# Substitutions in an antibody Fv against ZapA

How can an antibody grip a surface that mixes charged side chains, exposed backbone and nonpolar patches? This site on ZapA, a cell division protein from Gammaproteobacteria, centres on a short loop between helices bearing glutamates and arginines. Polar groups that lose their water on binding need new partners, while nonpolar groups need a close fit.

Target sequence: MSKPPANAVVVRILDREYQVACPPEERDALSSAARQLDERMRAIRASGHVIGLERIAVMAALNLSHELLVAGKSGNAAPAQDLHPLISRLDKTLAQLDAE

Starting Fv: VH: EVQLVQSGAEVKKPGESLKISCKGSGYTFKYHGIGWVRQMPGKGLEWMGIINPYDSGARYSPSFQGQVTISADKSITTAYLQWSSLKASDTAMYYCARYGDTDVPGLDHWGQGTLVTVSS VL: DIVMTQTPLSSPVTLGQPASISCRSSQSLEDEFFDGLLYWLQQRPGQPPRLLIYEVSKRFSGVPDRFSGSGAGTDFTLKISRVEAEDVGVYYCMQNLYGRATFGGGTKVEIK

Modelled complex:
């Protein structure tokens, strides 16, 4: 197996290999993300009612998009502290709506 | 090699409970659904339902919804079909079958069958 | 559910002669990524079913080339070019378009 270029990594998802552009310092993170996606897609396939690679991939993407939306709505503590001001503004606005 | 090995034949009376098993080997069990198929004596094949071993989700044919329970224990790579109260009309051969890889997404490997006989 | 109708119900055949089995589905089995989610199973006497053909015409591993599948849409055919004694049994078509398998009624192939 040939090695990828220095700015790329090979990932395996549902037994298919993909070469993805990637800085060397981000290779581990991308490989980890690919393993997570692969696991999710294999779980969807095991249900037996999502047939075909494209449908499985779309379902995986929809599930991930939903999780991101839920994480944002829950007021999840972001890694960056800059989210505190946004949370405060939302709380103030909601309190004003309830007073009316 | 992919193998599905089922539990042995059963002779039961109406009203008794029963749980039969299907042990998978030669592949990653949790990544493949296991379907159950009934074949009544001298008759064709009937799809009963599927267990997703990854999340323990089961789906049933309308004809079998509420009549059986399909489950799996992925730690011992085994799927189950069970009845809480058997009827004489449950006398049949029962097969488990694996849902295959993305290229062959149907029932690609079958167990040897478990004959269930229910009589008074 | 998708209804699968097989003909004939019984196909007595002289050894070495061809056999042809028809399967019709109640709706199209065509798919954007597959030629069709139509399968053929063989069940020899006293044995479990085994997969012969998937995706209308593709032979599963270990299946002799005397078995061939064809068709499109709602009409499908399994052919055995020269029937051998080991080919005796019941053949089922199966569809799996939405993950819930349904089967044809079966065609018994026997030596006359």
């Amino acid at each position: 197996m040939s090695k990828p270029p220095a700015n790329a990594v090979v990932v395996r998802i549902l037994d298919r290999e993909y070469q993805v552009a990637c800085p060397p310092e981000e290779r581990d993170a991308l490989s980890s993300a690919a393993r997570q996606l692969d696991e999710r897609m294999r779980a969807i396939r095991a249900s037996g009612h999502v047939i075909g690679l494209e449908r499985i991939a779309v379902m995986a993407a929809l599930n991930l998009s939903h999780e991101l939306l839920v994480a944002g709505k829950s007021g999840n503590a972001a890694p960056a502290q800059d989210l505190h001001p946004l949370i405060s503004r939302l709380d103030k606005t909601l309190a004003q709506l309830d007073a009316e | 090699e992919v193998q599905l090995v089922q539990s042995g034949a059963e002779v039961k009376k109406p009203g008794e409970s029963l749980k039969i098993s299907c042990k998978g080997s030669g592949y990653t069990f949790k990544y493949h659904g296991i379907g159950w198929v009934r074949q009544m004596p001298g008759k064709g094949l009937e799809w009963m339902g599927i267990i997703n071993p990854y999340d323990s989700g089961a789906r049933y044919s309308p004809s079998f919804q509420g009549q059986v329970t399909i489950s799996a224990d992925k730690s011992i790579t085994t799927a189950y079909l069970q009845w809480s109260s058997l009827k004489a009309s449950d006398t049949a051969m029962y097969y488990c079958a694996r849902y295959g890889d993305t290229d062959v997404p149907g029932l690609d490997h079958w167990g040897q069958g478990t004959l269930v006989t229910v009589s008074s | 559910d998708i209804v699968m109708t097989q003909t004939p119900l019984s196909s007595p055949v002289t050894l070495g002669q061809p056999a042809s089995i028809s399967c019709r589905s109640s709706q199209s089995l065509e798919d954007e990524f597959f030629d069709g989610l139509l399968y053929w199973l063989q069940q020899r006497p006293g044995q479990p079913p085994r997969l012969l053909i998937y995706e209308v015409s593709k032979r599963f591993s270990g299946v002799p080339d005397r078995f061939s599948g064809s068709g499109a849409g709602t009409d499908f055919t399994l052919k055995i070019s020269r029937v051998e004694a080991e080919d005796v049994g019941v053949y089922y078509c199966m569809q799996n378009l939405y993950g819930r398998a349904t089967f044809g009624g079966g065609t018994k192939v026997e030596i006359k």

The prefixes H: and L: mark the antibody's heavy and light chains, and unprefixed residues belong to ZapA. Numbering is sequential along each chain. All structures and changes in binding are computed predictions, and none has been checked by experiment. Each trial is compared with the baseline, the best design so far.

## Trial 1: H:Asn52 to Tyr, H:Arg59 to His

H:Asn52 hydrogen-bonds to the Ala43 backbone and rests against Ala46 and Ser47. H:Arg59 bonds to the Ser47 backbone and lies against His49.

Predicted binding is greatly reduced, and no reliable complex emerges. Tyrosine may be too bulky, or histidine too short, to preserve these backbone bonds.

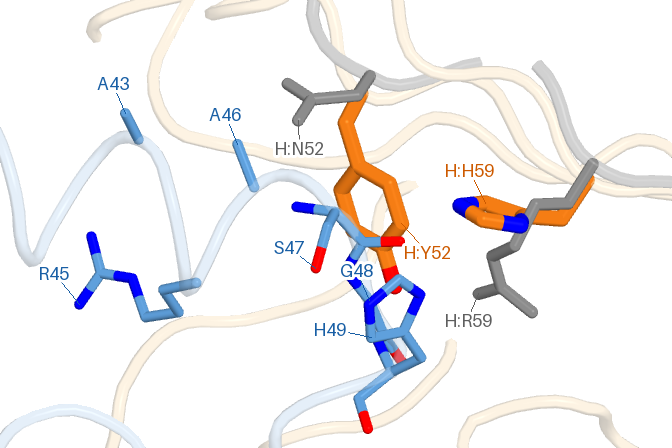
H:Asn52 to Tyr and H:Arg59 to His near Ala43, Ser47 and His49, with old side chains gray, new ones orange and target residues blue. Here and below, any dashes link polar atoms that lie close in one sampled model; the discussion ignores those that don't recur across predictions.

## Trial 2: H:Tyr54 to Phe, H:Tyr99 to Phe, H:Gly100 to Gln

H:Tyr54 hydrogen-bonds to Glu39 and also contacts Ala43. H:Tyr99 lies against Gly48, and H:Gly100 grazes Arg45.

Computed binding goes down sharply, leaving the new contacts uncertain. Phenylalanine lacks a hydroxyl to offer Glu39, and glutamine may crowd the CDR-H3 loop, but these effects cannot be separated.

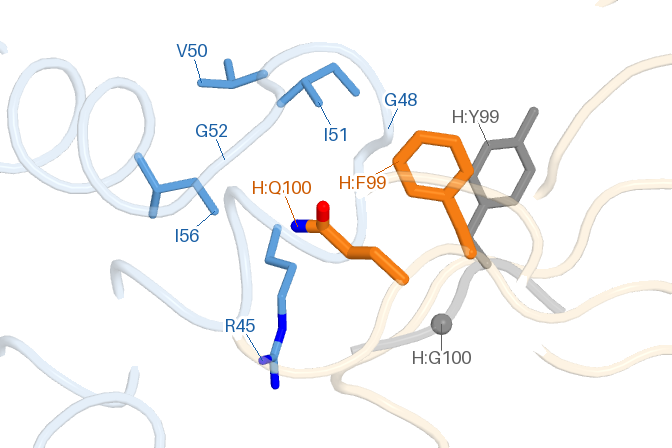
H:Tyr99 to Phe and H:Gly100 to Gln with Arg45, Gly48 and Ile51.

## Trial 3: H:Lys30 to Thr, H:Tyr31 to Asn, H:Thr102 to Phe

Glu39 forms a salt bridge with H:Lys30 and a hydrogen bond with H:Tyr31, which also contacts Arg42. H:Thr102 bonds to Arg45 and touches Gly52 and Leu53.

The set is predicted to be very harmful and gives no dependable pose. The shorter side chains may fall short of Glu39, and phenylalanine may not fit threonine's space.

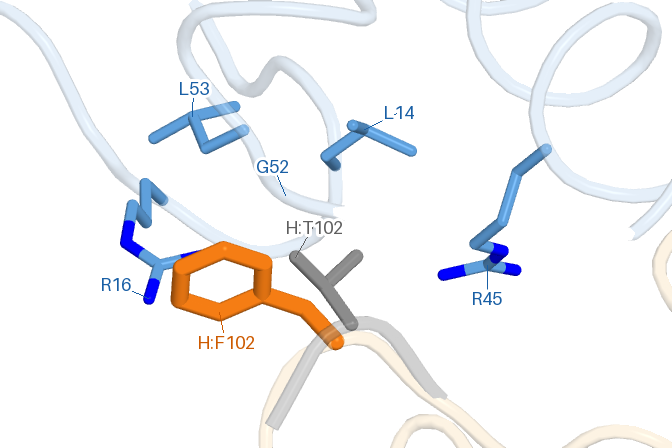
H:Thr102 to Phe with Arg45, Gly52 and Leu53.

## Trial 4: H:Tyr54 to Gly, L:Gly99 to Lys

H:Tyr54 covers Glu39 and Ala43, while L:Gly99 brushes Gly48, His49 and Ile51.

The pair is predicted to weaken binding severely, and the Fv cannot be placed with confidence. Losing tyrosine's ring and hydroxyl is one plausible cause; forcing a long lysine against the target loop is another.

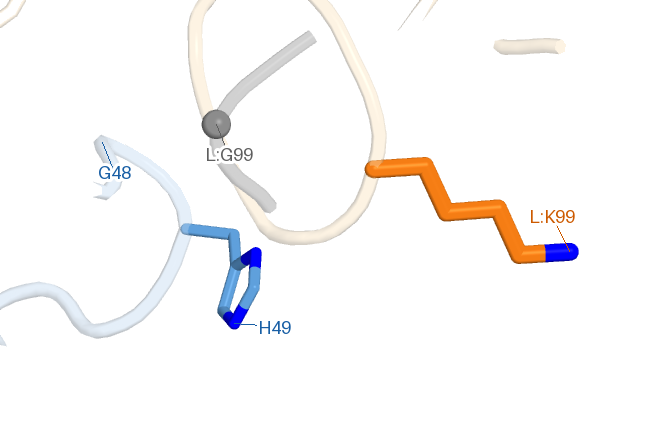
L:Gly99 to Lys beside Gly48 and His49.

## Trial 5: H:Thr102 to Phe, L:Arg100 to Ser

H:Thr102 meets Arg45, Gly52 and Leu53, whereas L:Arg100 has no consistent target contact.

Predicted binding is much reduced, with no trustworthy structure. The phenylalanine shared with trial 3 suggests that a large ring fits poorly here, although L:Arg100 could matter indirectly.

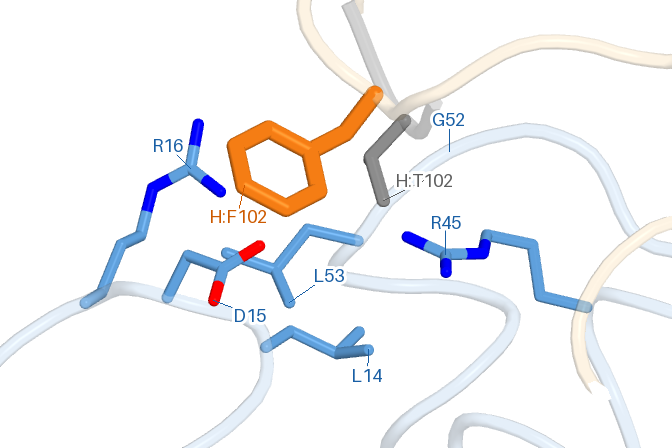
H:Thr102 to Phe with Leu14, Arg16, Arg45 and Leu53.

## Trial 6: H:Arg59 to Asn, H:Gly100 to Arg, L:Tyr98 to Lys

H:Arg59 reaches the Ser47 backbone and His49. H:Gly100 lightly touches Arg45, as L:Tyr98 does His49.

These substitutions are predicted to diminish binding greatly, and the pose is unresolved. Asparagine probably lacks the reach of H:Arg59, and the new arginine may repel Arg45.

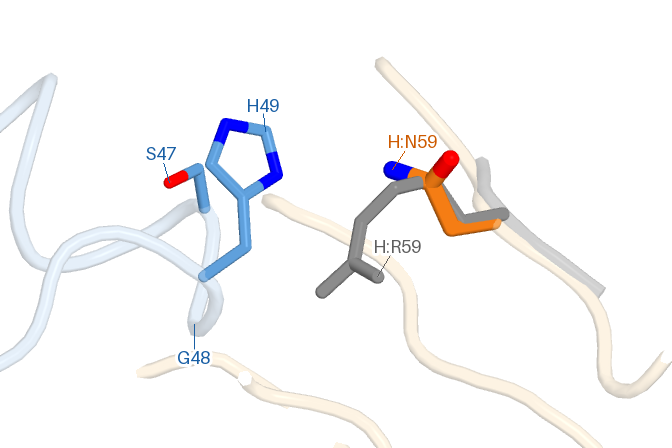
H:Arg59 to Asn beside Ser47, Gly48 and His49.

## Trial 7: H:Tyr31 to Arg, L:Phe33 to Tyr, L:Gly99 to Ala

H:Tyr31 engages Glu39 and Arg42, L:Phe33 leans on Glu54, and L:Gly99 skims the target loop.

Computed binding goes down steeply, with no reliable contacts to inspect. Arginine could pair with Glu39, but it sacrifices the aromatic ring and may repel Arg42. Either light-chain substitution could also contribute.

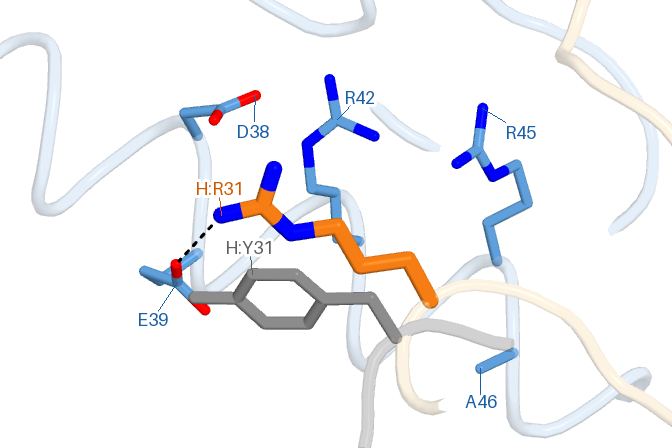
H:Tyr31 to Arg with Glu39 and Arg42.

## Trial 8: H:Gly33 to Leu, H:Asp101 to Ser

H:Gly33 and Ala46 share a hydrogen bond between their backbones. H:Asp101 makes only marginal contact with Arg45.

The pair is predicted to be strongly harmful, and no convincing complex forms. A bond between backbones demands a close approach, which leucine would probably obstruct. The starting design is still the baseline.

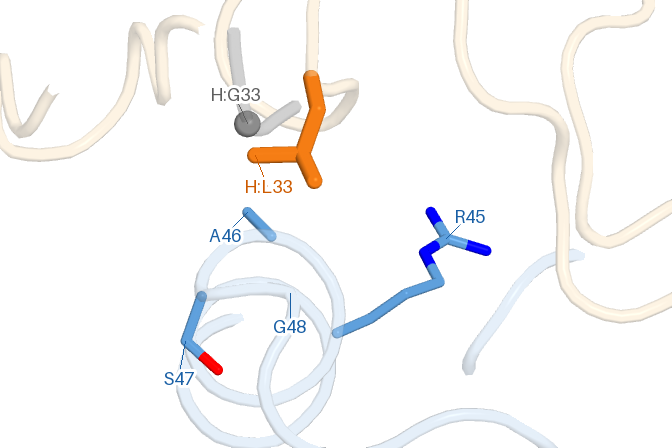
H:Gly33 to Leu beside Ala46 and Ser47.

## Trial 9: H:His32 to Tyr, H:Tyr99 to Gln

H:His32 only grazes Arg45 and Ala46, while H:Tyr99 rests on Gly48.

Predicted binding is improved, and both substitutions enter the baseline. H:Tyr32 lies against Arg45 and hydrogen-bonds to it, and H:Gln99 keeps the Gly48 contact. H:Arg59 gains a bond to the Gly48 backbone. H:Thr102 trades its Arg45 hydrogen bond for packing and loses contact with Gly52.

Tyrosine probably suits Arg45 because it offers both a flat surface and a polar group, though the slimmer glutamine may share the credit.

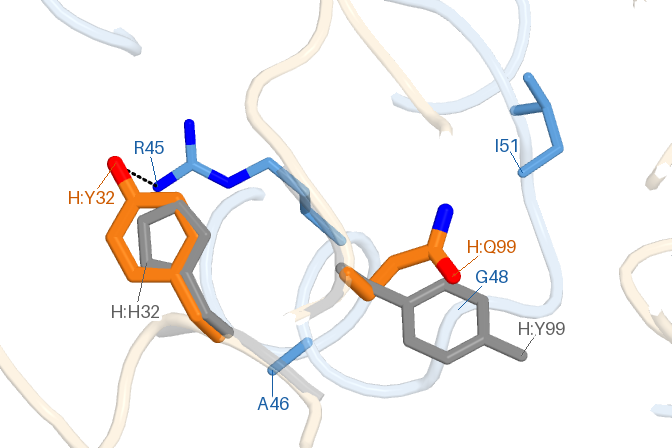
H:His32 to Tyr and H:Tyr99 to Gln with Arg45, Ala46 and Gly48.

## Trial 10: H:Ser56 to Gly, H:Gly57 to Asn, L:Tyr98 to His

Neither heavy-chain residue contacts ZapA consistently, and L:Tyr98 merely brushes His49 and Ala95.

Computed binding goes up, so all three are carried forward. L:His98 still grazes His49, and the other two gain no steady contact. The contacts do not explain the gain; moving the glycine might favor a useful shape of CDR-H2.

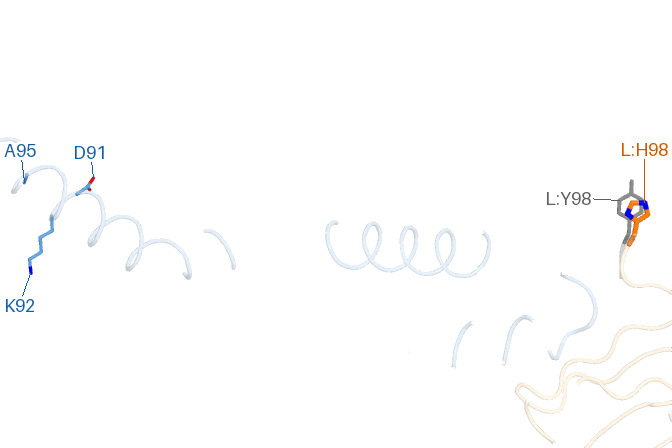
L:Tyr98 to His with Asp91, Lys92 and Ala95.

## Trial 11: H:Asp101 to Tyr, H:Asp103 to Arg, L:Gly99 to Ser

In this baseline, H:Asp101 forms a salt bridge with Arg45 and H:Asp103 with Arg16. L:Gly99 lightly touches the target loop.

The set is predicted to weaken binding greatly and yields no credible pose. A likely reason is electrostatic: both target arginines lose an acidic partner, and Arg16 may face a like charge.

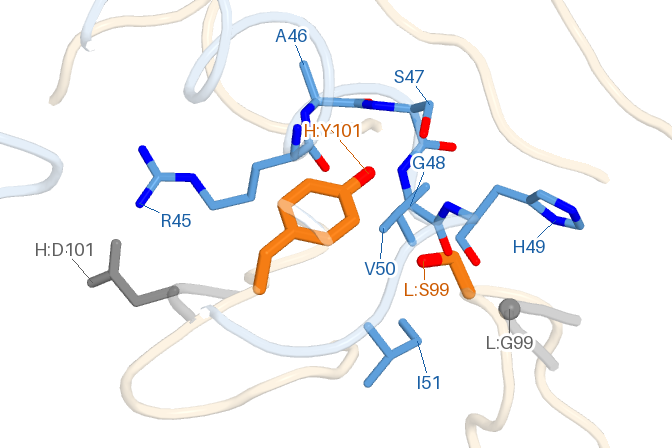
H:Asp101 to Tyr and L:Gly99 to Ser with Arg45, His49 and Ile51.

## Trial 12: H:Gly33 to Arg, H:Ile51 to Val, L:Gly99 to Ser

H:Gly33 bonds to the backbone of Ala46, a residue that H:Ile51 just reaches. L:Gly99 borders Gly48, His49 and Ile51.

Predicted binding is sharply reduced, and the arrangement of the complex is uncertain. As in trial 8, replacing H:Gly33 may hold the backbones apart, although neither trial isolates that substitution.

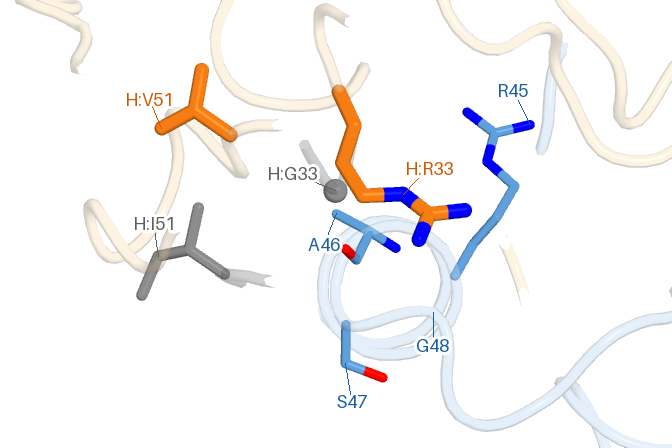
H:Gly33 to Arg and H:Ile51 to Val near Ala46 and Ser47.

## Trial 13: H:Thr102 to Ile, L:Phe34 to Val, L:Gly99 to Ile

H:Thr102 sits against Arg45 and Leu53, L:Phe34 covers Ile51 and Gly52, and L:Gly99 skirts the loop around His49.

Computed binding goes down by a wide margin. H:Ile102 adds contact with Leu14 and L:Ile99 presses on His49, but L:Val34 retains only Ile51. H:Arg59 loses its Gly48 bond, and H:Asp101 approaches the like-charged Asp15. The added nonpolar contact apparently cannot offset these costs.

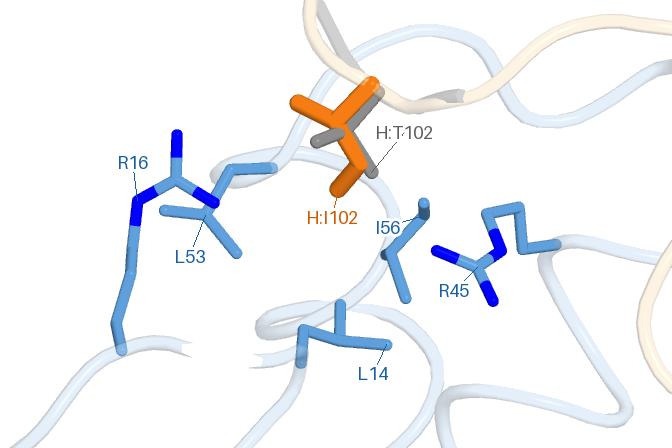
H:Thr102 to Ile with Leu14, Arg45 and Leu53.

## Trial 14: H:Asp108 to Leu, L:Val56 to Ala

Neither original residue makes steady contact with ZapA.

Predicted binding is essentially unchanged, and the baseline stays. The new residues also lack steady contacts. Elsewhere, H:Gln99 leaves Gly48 to lie against Arg45 and bond to its backbone, with no evident net benefit.

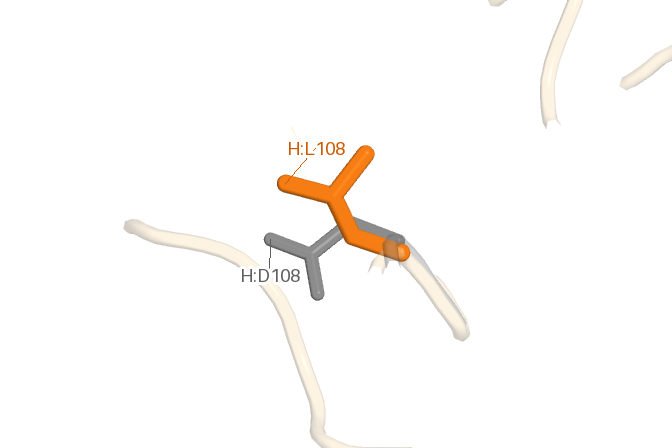
H:Asp108 to Leu, with no target residue near enough to show.

## Trial 15: H:Val104 to Ile, H:Asp108 to Leu, L:Val56 to Ala

The previous pair returns with a substitution at H:Val104, which likewise has no persistent target contact.

The combination is predicted to strengthen binding and becomes the baseline. None of the new side chains contacts ZapA steadily. H:Gln99 shifts as before, and H:Thr102 no longer rests on Arg45. Comparison with trial 14 points to H:Ile104, at least alongside the other two. The contacts offer no clear reason, but its extra carbon may help support CDR-H3.

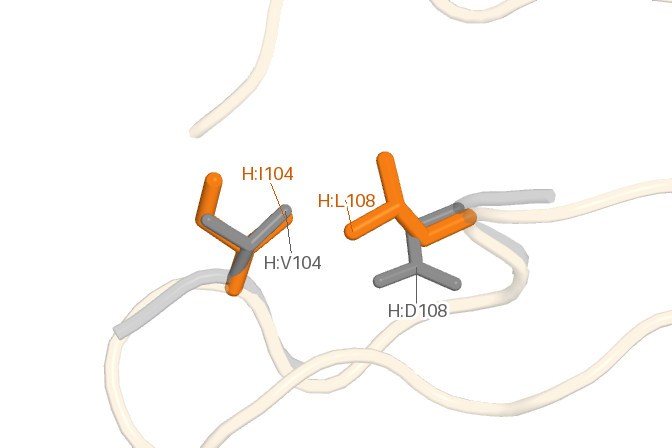
H:Val104 to Ile and H:Asp108 to Leu, with no target residue near enough to show.

## The resulting design

The best design is that of trial 15, whose predicted binding is greatly improved over the start. It carries H:Tyr32, H:Gly56, H:Asn57, H:Gln99, H:Ile104, H:Leu108, L:Ala56 and L:His98.

Final Fv: VH: EVQLVQSGAEVKKPGESLKISCKGSGYTFKYYGIGWVRQMPGKGLEWMGIINPYDGNARYSPSFQGQVTISADKSITTAYLQWSSLKASDTAMYYCARQGDTDIPGLLHWGQGTLVTVSS VL: DIVMTQTPLSSPVTLGQPASISCRSSQSLEDEFFDGLLYWLQQRPGQPPRLLIYEASKRFSGVPDRFSGSGAGTDFTLKISRVEAEDVGVYYCMQNLHGRATFGGGTKVEIK

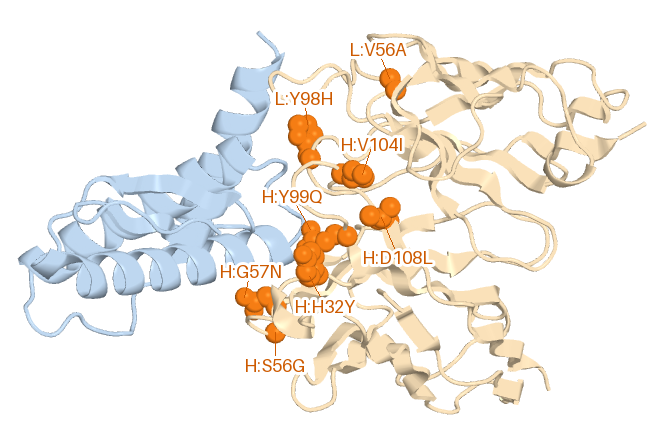
The whole final complex, with ZapA pale blue, the Fv pale orange and substituted side chains as orange spheres.

## What ZapA wants from a binder

Along the helix, the predictions favor tyrosines that both pack and hydrogen-bond: H:Tyr31 and H:Tyr54 at Glu39, and H:Tyr32 at Arg45. Arg45 also takes an acidic partner, H:Asp101. Exposed backbone from Ala43 to Gly48 is met by the compact H:Gly33, the amides H:Asn52 and H:Gln99, and the long H:Arg59.

Around Ile51, the models favor nonpolar cover from H:Pro105, L:Phe34 and L:Leu37, with the small H:Thr102 beside Leu53. Farther along, the L:Phe33 ring lies against Glu54 and Arg55, and the acidic L:Asp31 pairs with Arg55.

The predictions argue against bulk at H:Gly33, H:Gly100, H:Thr102 and L:Gly99, against removing the partners of Glu39 or shortening H:Arg59, and against positive charge near the target's arginines. Because the substitutions came in groups, each warning is an inference. Overall, the predictions favor preserving the close backbone fit, engaging Arg45, and exploring modest changes in the loops just outside the interface.